The surface this 84-residue minibinder covers is part greasy, part acidic. It belongs to the target, a Nucleotide exchange factor Fes1 domain-containing protein from Pentapetalae, and the sequence shown may be only one domain of it.

Target sequence: MSQDKPNWEGLLKWSLSHSDGTQSQRQLSEEDRRWFMEAMQAQTIDVIKRMKEITQVMKTPEEVLESQGVSPAEIEDMLDELQEHVESIDMANDLHSIGGLVPLLGYLKNKHPNIRAKAADVVSTIVQNNPRSQQSVMEASGLEPLLTNLASDPDMDVRTQSLGAISSLIRHNKPGIAAFRLANGYAALRDALSSENVRFQR

Starting binder: MTRKEYMKELRRRFNEIAAMGDADEMLRDLKAYEKILESFLKEGKIPKRFFDFRLKKILFLRYWLLLNGDGDPEEIRAFASKFR

The two are predicted to dock like this:
């Protein structure tokens, strides 16, 4: 059967070979545009399919995943992959459309600290310079678990990633800043920074 | 530095390129960025999955800039932001 390989060699060869500025350049540009649009469409379909698969895993109860042999490390790898997809603003918005945002926010309360930290890092990516996704996270009550984790999570990486996600969530976002203040977020931030700066003195 | 810190730096630099708005400068800097990405992969500073995904972003952005790069800087930045 055919291998499921991306056509990146073809795209690369095309991009490297197009330095000829002649009459054929106009004809190649039209054929090249069609080829490029088809390649982009195929890539977009593949990414959306993967995000749907990841979403189904995130929706699956942990007991079921454990019975199927899915380890926490495999979930972390899956979240690393998701993060690369949602660097794209369009893909970040599509994650919510396919129902993936709410279960991702649920991972902020996962019993495994590495999963909580990675989930916060993914949320930070999703909301960075993305007003639509900032609003979606706020509407899904995503700020509260981030603040809880910043203030009181025993794992330092979870606190660090939660701070990053909160910063990205409220940056250039007046409704987010207002909600942060209402939730006493500046006090939670001050407490978290103080615990990181405590020094042992004899 | 950790692999995580190298990846964050590479994302930051890509976002700087994506914000330029001038296709010729972006193409030049994407070429330099690709070489850094290859070097970091060879030195074990980033995982293969990250390299492959970033290479795809570079190729699609470079291709688009070659086809549409004499456009308005705002349109260039808007498209490039899809690949941050």
């Amino acid at each position: 059967m055919s291998q499921d390989k991306p056509n990146w060699e073809g795209l690369l060869k095309w991009s490297l070979s197009h330095s000829d500025g002649t009459q054929s350049q106009r004809q190649l540009s039209e054929e090249d545009r069609r080829w490029f649009m088809e390649a982009m469409q195929a890539q977009t379909i593949d990414v959306i399919k993967r995000m749907k698969e990841i979403t189904q895993v995130m929706k699956t109860p942990e007991e079921v995943l454990e019975s199927q042999g899915v380890s926490p490390a495999e979930i972390e790898d899956m979240l690393d992959e998701l993060q690369e997809h949602v660097e794209s603003i369009d893909m970040a918005n599509d994650l919510h459309s396919i129902g993936g945002l709410v279960p991702l926010l649920g991972y902020l309360k996962n019993k495994h600290p590495n999963i909580r930290a990675k989930a916060a890092d993914v949320v930070s990516t999703i909301v960075q310079n993305n007003p639509r996704s900032q609003q979606s996270v706020m509407e899904a009550s995503g700020l509260e678990p981030l603040l809880t984790n910043l203030a009181s999570d025993p794992d330092m990486d979870v606190r660090t990633q939660s701070l990053g996600a909160i910063s990205s969530l409220i940056r250039h976002n007046k409704p987010g800043i207002a909600a942060f203040r209402l939730a006493n977020g500046y006090a939670a931030l001050r407490d978290a920074l103080s615990s990181e700066n405590v020094r042992f003195q004899r | 530095m950790t692999r995580k810190e190298y990846m964050k730096e590479l994302r930051r630099r890509f976002n700087e390129i994506a914000a330029m708005g001038d296709a010729d400068e972006m193409l030049r800097d994407l070429k330099a960025y690709e070489k850094i990405l290859e070097s970091f992969l060879k030195e074990g500073k980033i995982p293969k999955r990250f390299f492959d995904f970033r290479l795809k972003k570079i190729l699609f952005l470079r291709y688009w800039l070659l086809l549409n790069g004499d456009g308005d800087p705002e349109e260039i930045r808007a498209f490039a932001s899809k690949f941050r």

The greasy part is formed by two target helices: one carries Trp8, Leu11, Leu12, Trp14, Ser15 and His18, the other Arg33, Phe36, Ala39, Met40 and Gln43. Leu28 lies in the loop between them. The acidic part is the stretch from Asp80 to Asp90, rich in glutamates, with Asp121 and Asp157 further along the chain.

The binder lays its third helix, roughly residues 49 to 68, across both parts. Phe60 and Tyr63 sit on the greasy side, while Arg49, Arg54 and Lys57 face the glutamates. Helix 1 adds Lys4 and Arg11, and helix 4 and the C-terminal Arg84 close the far edge.

Nothing here has been tested at the bench: the structures and every effect on binding are computed predictions. Each candidate is compared with the working design, the best one so far, which at first is the starting binder.

## Candidate 1: R49N + L59Y

Both swaps are on helix 3. Arg49 forms a salt bridge with the target's Glu81 and packs against it; Leu59 packs on Leu11. Computed binding hardly moves, so the working design stays as it is. Asn49 makes only slight contact with Asp77, while Tyr59 reaches Leu11, Leu12 and Ser15. Lys57 of the binder also picks up a salt bridge with Glu84. The charge lost at 49 may be offset by these new contacts.

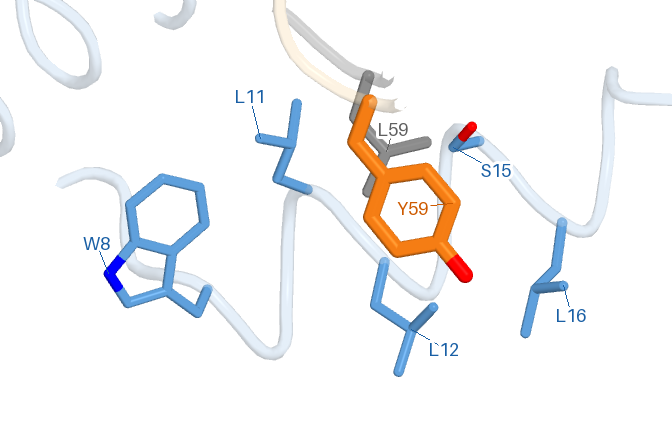
L59Y in close-up, with the old side chain in gray, the new one in orange and the target's residues, including Leu11, Leu12 and Ser15, in blue. The close-ups each come from a single predicted structure, whose polar contacts are dashed; the discussion ignores those that don't recur across predictions.

## Candidate 2: Y63W + L67Y

Tyr63 sits among the target's Leu11, Trp14, Trp35 and Phe36, and Leu67, one turn further along helix 3, packs on Arg33. This pair of larger aromatics scores level with the working design, which is kept. Trp63 touches Trp14, Leu28 and Phe36; Tyr67 adds Leu28 to Arg33. The likely reason is that one set of nonpolar contacts is simply traded for another.

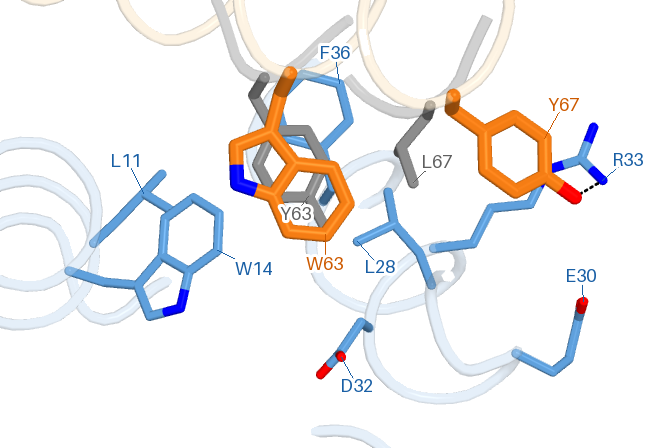
Y63W and L67Y beside the target's Trp14, Leu28, Arg33 and Phe36.

## Candidate 3: Y63F + L67F

The same two positions change again, from the same starting contacts, this time both to Phe. The calculation neither favors nor disfavors the pair, and it is not carried forward. Phe63 keeps all of Tyr63's contacts and adds Ser15, while Phe67 spreads over Leu28, Asp32, Arg33 and Phe36. Since Phe63 lacks the tyrosine hydroxyl, that group probably matters little here.

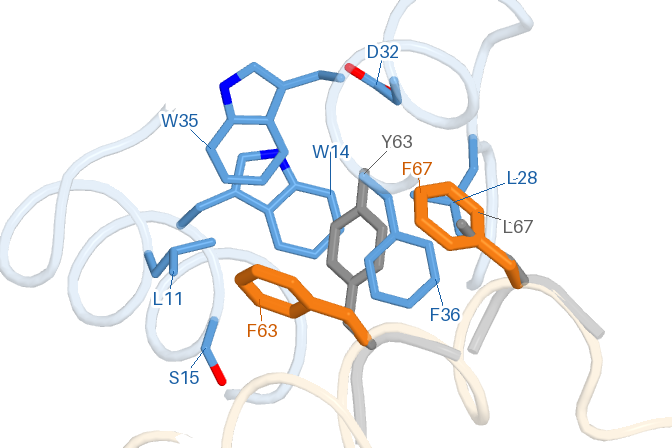
Y63F and L67F with the target's Leu11, Trp14, Leu28, Trp35 and Phe36.

## Candidate 4: K8E + Y63R

Lys8, on helix 1, only grazes the target's Asp121 and Gln161. Tyr63 holds its place among Leu11, Trp14, Trp35 and Phe36. Together the swaps are predicted to destabilize the complex, and the working design stands. The model gives no dependable placement for the variant, so there are no new contacts to read. Charge is the probable trouble, with Arg63 entering a largely nonpolar site and Glu8 facing an acidic one, but the pair cannot say which swap costs more.

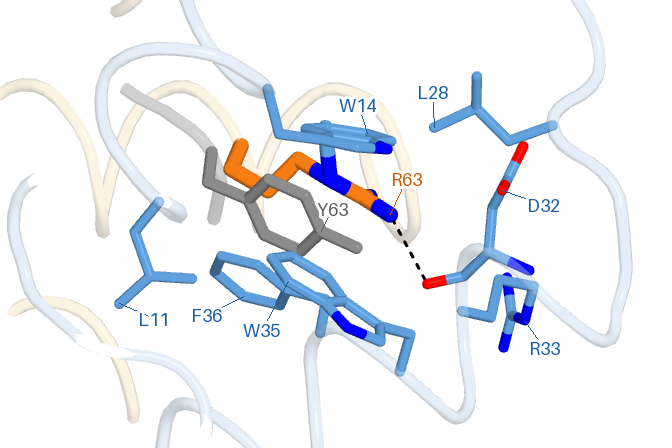
Y63R among the target's Leu11, Trp14, Trp35 and Phe36.

## Candidate 5: R11H + R49K

Arg11 on helix 1 makes salt bridges with Glu84 and Glu87 of the target and packs on Glu87. Arg49 is paired with Glu81. Predicted binding is essentially unchanged, and neither swap is kept. His11 holds a hydrogen bond to Glu84 and still packs on Glu87; Lys49 has only slight contact with Asp77. Elsewhere Lys4 gains a salt bridge with Asp121, and Arg84 loses its hydrogen bond to the backbone of Gln128. His11 is still polar enough to engage Glu84, which may be why so little changes.

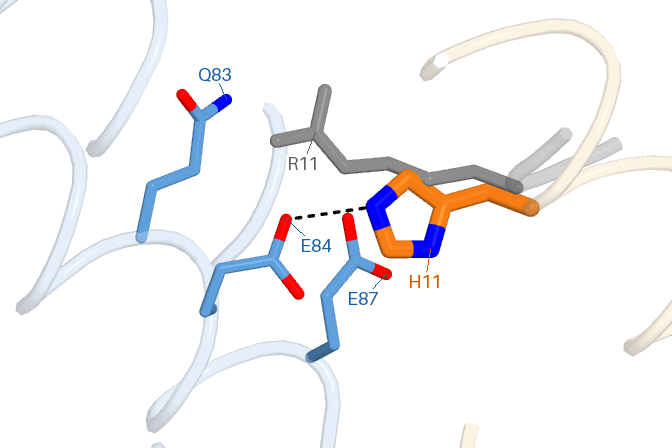
R11H facing the target's Gln83, Glu84 and Glu87.

## Candidate 6: Y63D + K82I

Tyr63 is in its usual greasy surroundings. Lys82, on helix 4, makes a hydrogen bond from its backbone to the target's Ser88, and packs on Asp90. The candidate scores far below the working design, which remains in place. No trustworthy interface is predicted for it. An acid at 63 would have to sit against Trp14 and Phe36 with nothing evident to pair with, a plausible cause, though K82I also removes a positive charge beside Asp90 and may share the blame.

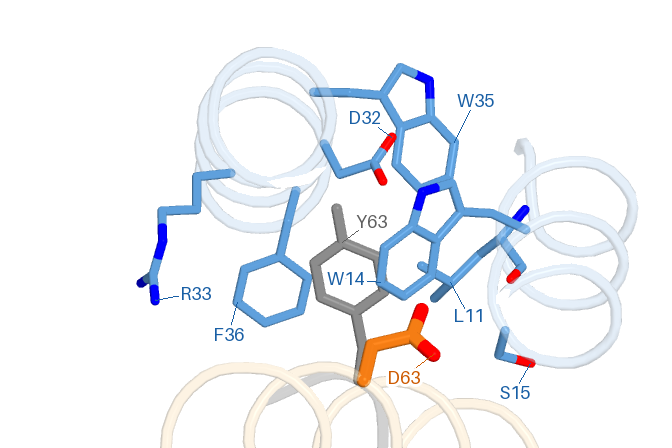
Y63D, laid onto the earlier design's pose, near the target's Leu11, Trp14, Trp35 and Phe36.

## Candidate 7: F53L + F60Y

Phe53 packs on the target's Glu84 and His85. Phe60 covers more ground, touching Trp8, Phe36, Ala39, Met40 and Gln43. Computed binding comes out about even, and the working design is retained. The binder now settles in a different pose: Leu53 packs on Glu81 and Glu84, and Tyr60 keeps only Met40 and Gln43. With the whole pose shifted, the contacts do not show why the score holds.

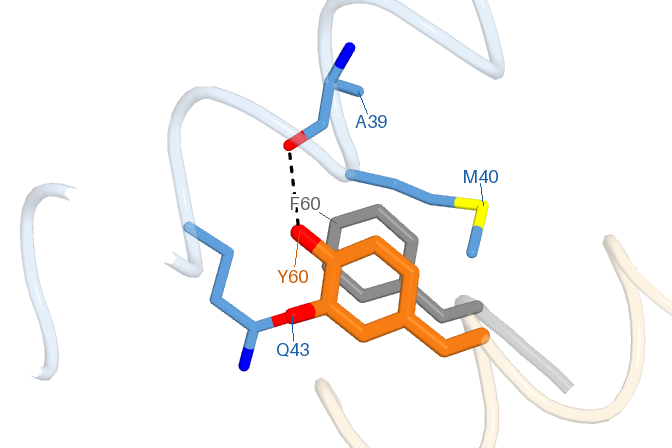
F60Y beside the target's Ala39, Met40 and Gln43, with the old binder laid onto the new pose.

## Candidate 8: F53M + L67H

Phe53 again starts on Glu84 and His85, and Leu67 on Arg33. This candidate ranks alongside the working design without displacing it. Met53 packs on Glu81, Glu84 and His85, while His67 moves to Leu28. Lys57 gains a salt bridge with Glu84, and Arg84 packs on Glu87. Met is nonpolar like Phe and fills much the same role, a likely reason for the small effect.

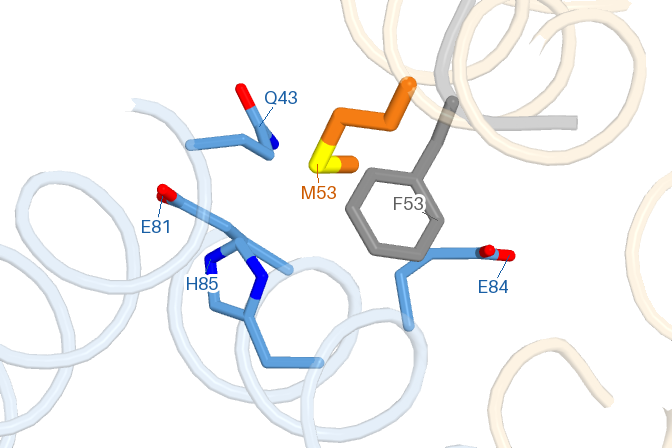
F53M with the target's Glu81, Glu84 and His85.

## Candidate 9: Y63A + L66I

Tyr63 contacts Leu11, Trp14, Trp35 and Phe36; Leu66 packs on Trp14 alone. The pair is predicted to strengthen binding, and it becomes the working design. Ala63 keeps Trp14 and Phe36, and Ile66 now reaches Trp14, Ser15 and His18. Phe53 also packs on Glu81, whereas Leu59 lets go of Leu11. The broader packing at 66 may outweigh what the small Ala gives up, but the two swaps are not tested separately.

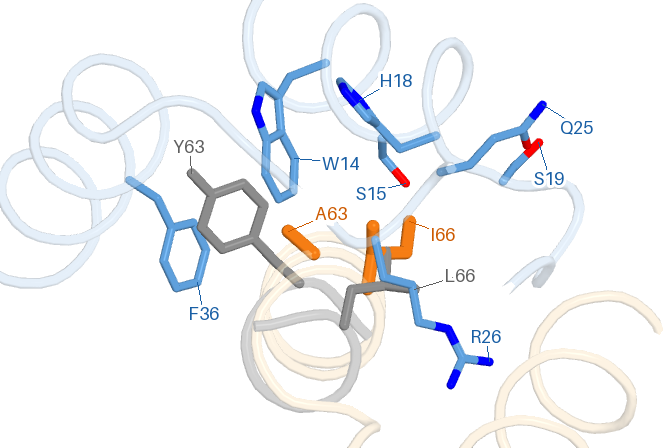
Y63A and L66I near the target's Trp14, Ser15, His18 and Phe36.

## Candidate 10: F60I + R62L

In the new working design Phe60 packs on Leu11, Phe36, Ala39, Met40 and Gln43, and Arg62 hydrogen-bonds to Ser15 and Ser19 of the target. Computed binding goes down sharply, and both swaps are dropped. The interface is no longer modelled with any certainty. Ile60 loses the aromatic ring and Leu62 cannot hydrogen-bond through its side chain; either loss could be behind the fall.

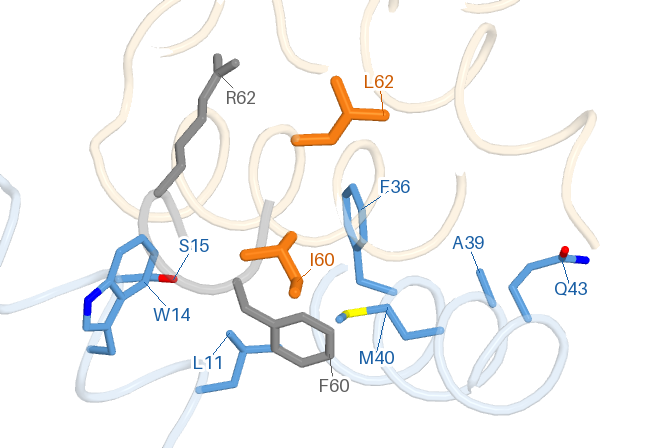
F60I and R62L with the target's Leu11, Ser15, Phe36, Met40 and Gln43.

## Candidate 11: I66V + R84N

Ile66 packs on Trp14, Ser15 and His18. Arg84, at the C-terminus, has only light contact with Glu87 and Ser88. The calculation strongly disfavors this pair, so Ile66 and Arg84 stay. No reliable pose comes with it. Val is slightly smaller than Ile, and Asn lacks arginine's charge, yet such modest changes do not readily explain so large a drop.

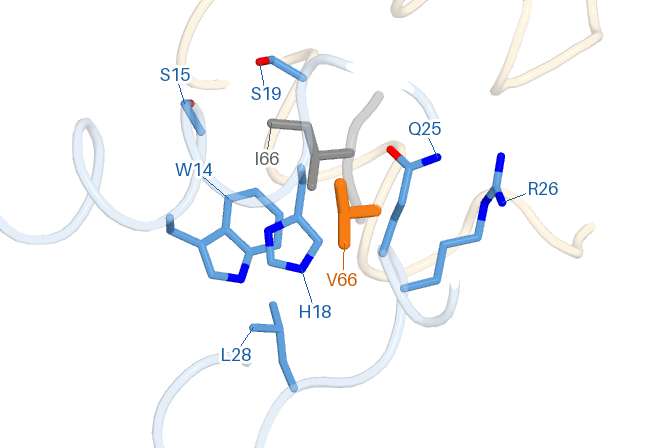
I66V beside the target's Trp14, Ser15, His18 and Leu28.

## Candidate 12: K8E + R62Q

Lys8 now forms a proper salt bridge with the target's Asp121, and Arg62 holds Ser15 and Ser19. The candidate is predicted to weaken binding, and the working design is unchanged. Its contacts cannot be read with confidence. Glu8 would set a negative charge against Asp121, which probably hurts, though the shorter, uncharged Gln62 may contribute.

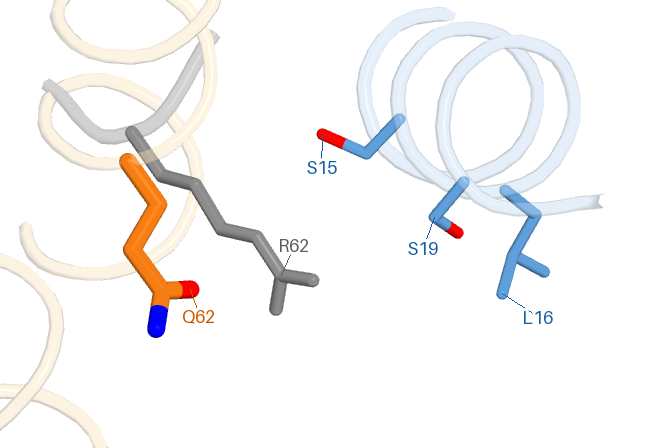
R62Q near the target's Ser15, Leu16 and Ser19.

## Candidate 13: K8S + W64I

Lys8 is again the partner of Asp121, and Trp64 on helix 3 packs on Phe36. With both replaced, the candidate scores below the working design and is set aside. The model does not settle on a clear interface. Ser8 has no charge to offer Asp121, and Ile64 no aromatic ring to offer Phe36, so each swap plausibly removes something useful.

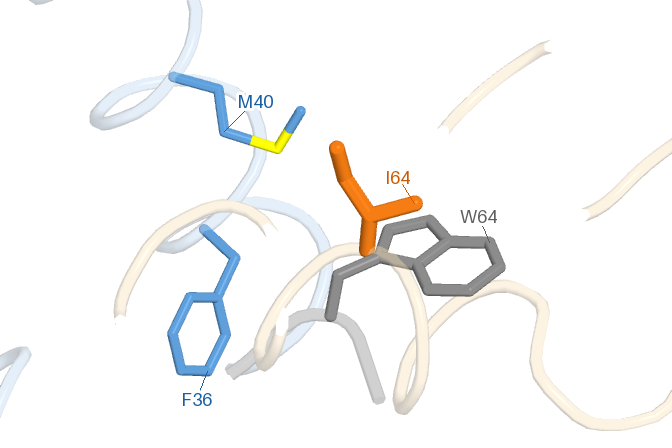
W64I facing the target's Phe36 and Met40.

## Candidate 14: R54H + L55W

Arg54 makes a salt bridge with the target's Glu84. Its neighbor Leu55 has no lasting contact with the target. The complex is predicted to be heavily destabilized, and neither swap survives. Again there is no dependable arrangement to inspect. His is usually uncharged near neutral pH and so a weaker partner for Glu84, but the bulky Trp55 could matter just as much.

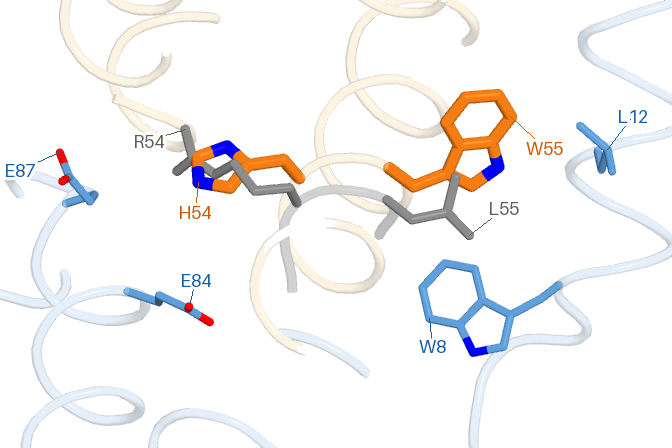
R54H and L55W with the target's Trp8, Leu12, Glu84 and Glu87.

## Candidate 15: F53M + L59A

Phe53 packs on Glu81 and Glu84, and Leu59 on Leu12. The calculation favors this candidate by a wide margin, and it becomes the new working design. Met53 adds His85 to the two glutamates, Ala59 still touches Leu12, and Leu55 now packs on Leu12 as well. Leu67 loses Leu28. These are small shifts for so large a predicted gain, and the contacts alone do not account for it.

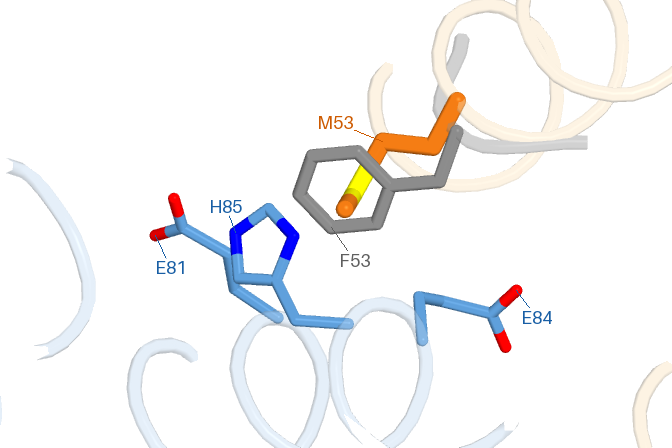
F53M against the target's Glu81, Glu84 and His85.

## Candidate 16: R11W + K57R

Arg11 has a salt bridge with Glu84 and packs on Gln83. Lys57 uses its side chain to hydrogen-bond to the backbone of Glu84, and also packs on that residue. Computed binding falls steeply, and the working design holds. Trp11 packs on Glu87, Thr125 and Gln128; Arg57 keeps its hydrogen bond and adds a salt bridge with Glu87. Arg49 pairs with Glu84, but Arg54 loses that partner, and Lys4 gains Asp121 while coming close to the target's Lys118. Trp11 has no charge for Glu84, a possible part of the cost.

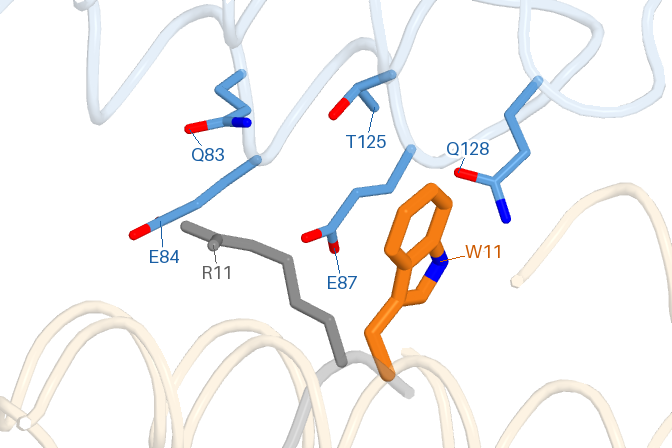
R11W near the target's Glu84, Glu87, Thr125 and Gln128.

## Candidate 17: K4A + F79L

Lys4 forms a salt bridge with Asp157, and Phe79 on helix 4 packs on Phe36 and Met40. The pair is predicted to stabilize the complex, and both swaps are carried forward. Neither new side chain has a steady target contact. Instead, Lys8 gains a hydrogen bond to Gln161, Phe83 packs on Phe36, and Arg84 hydrogen-bonds to the backbone of Glu87. Met53 loses His85, and Lys82 its backbone bond to Ser88. Contacts made elsewhere may compensate, but the source of the gain is unclear.

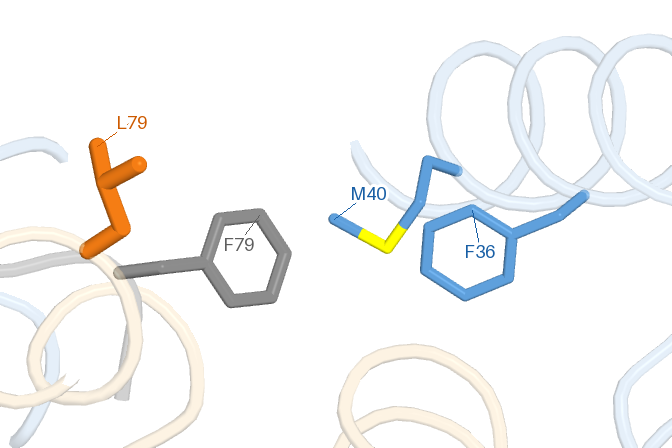
F79L beside the target's Phe36 and Met40.

## The design that comes out on top

This last candidate is the best of the run, and by prediction far better than the starting binder. It carries K4A, F53M, L59A, Y63A, L66I and F79L.

Final binder: MTRAEYMKELRRRFNEIAAMGDADEMLRDLKAYEKILESFLKEGKIPKRFFDMRLKKIAFLRAWLILNGDGDPEEIRALASKFR

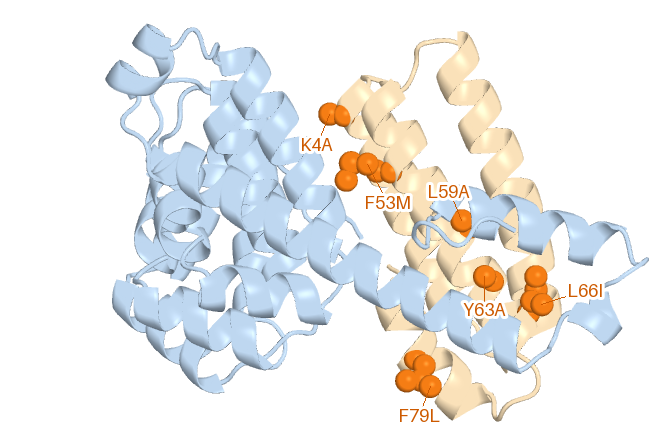
The whole final complex, with the target in pale blue, the binder in pale orange and the side chains that differ from the start as orange spheres.

## What this target wants from a binder

The predictions favor a helix that is nonpolar and aromatic toward Trp14 and Phe36, and positively charged toward the glutamates.

Position 60 carries much of the greasy contact. Tyr is tolerated there in a shifted pose, while Ile falls badly alongside R62L, so an aromatic is the safer choice. Position 63 accepts Trp, Phe or Ala, with Ala part of an improving pair; both candidates that put a charge there do worse. At 66, Ile belongs to that same improving pair, and trimming it to Val coincides with a large loss. Trp64 is best left alone, on the evidence of one paired test.

Arg62 looks worth keeping for its hydrogen bonds to the serines, since both candidates that replace it lose ground. Lys8, opposite Asp121, is similar: Glu and Ser appear only in weaker candidates, always with a second swap. Near Glu84, the predictions support Arg or His at 11 and Arg at 54, and give no support for Trp at 11.

Other positions are more forgiving. Arg49 and Leu67 are replaced without much effect, and the salt bridge from Lys4 can go when F79L comes with it. Met53 and Ala59 arrive together in a large predicted gain, so neither can claim it alone.

What to avoid, then, is charge in the greasy patch, negative charge near Asp121, and the loss of the polar side chains that hold the serines and glutamates. A long list of contacts is no guarantee either: the candidate with Trp11 and Arg57 has plenty, and is still predicted to bind far less well.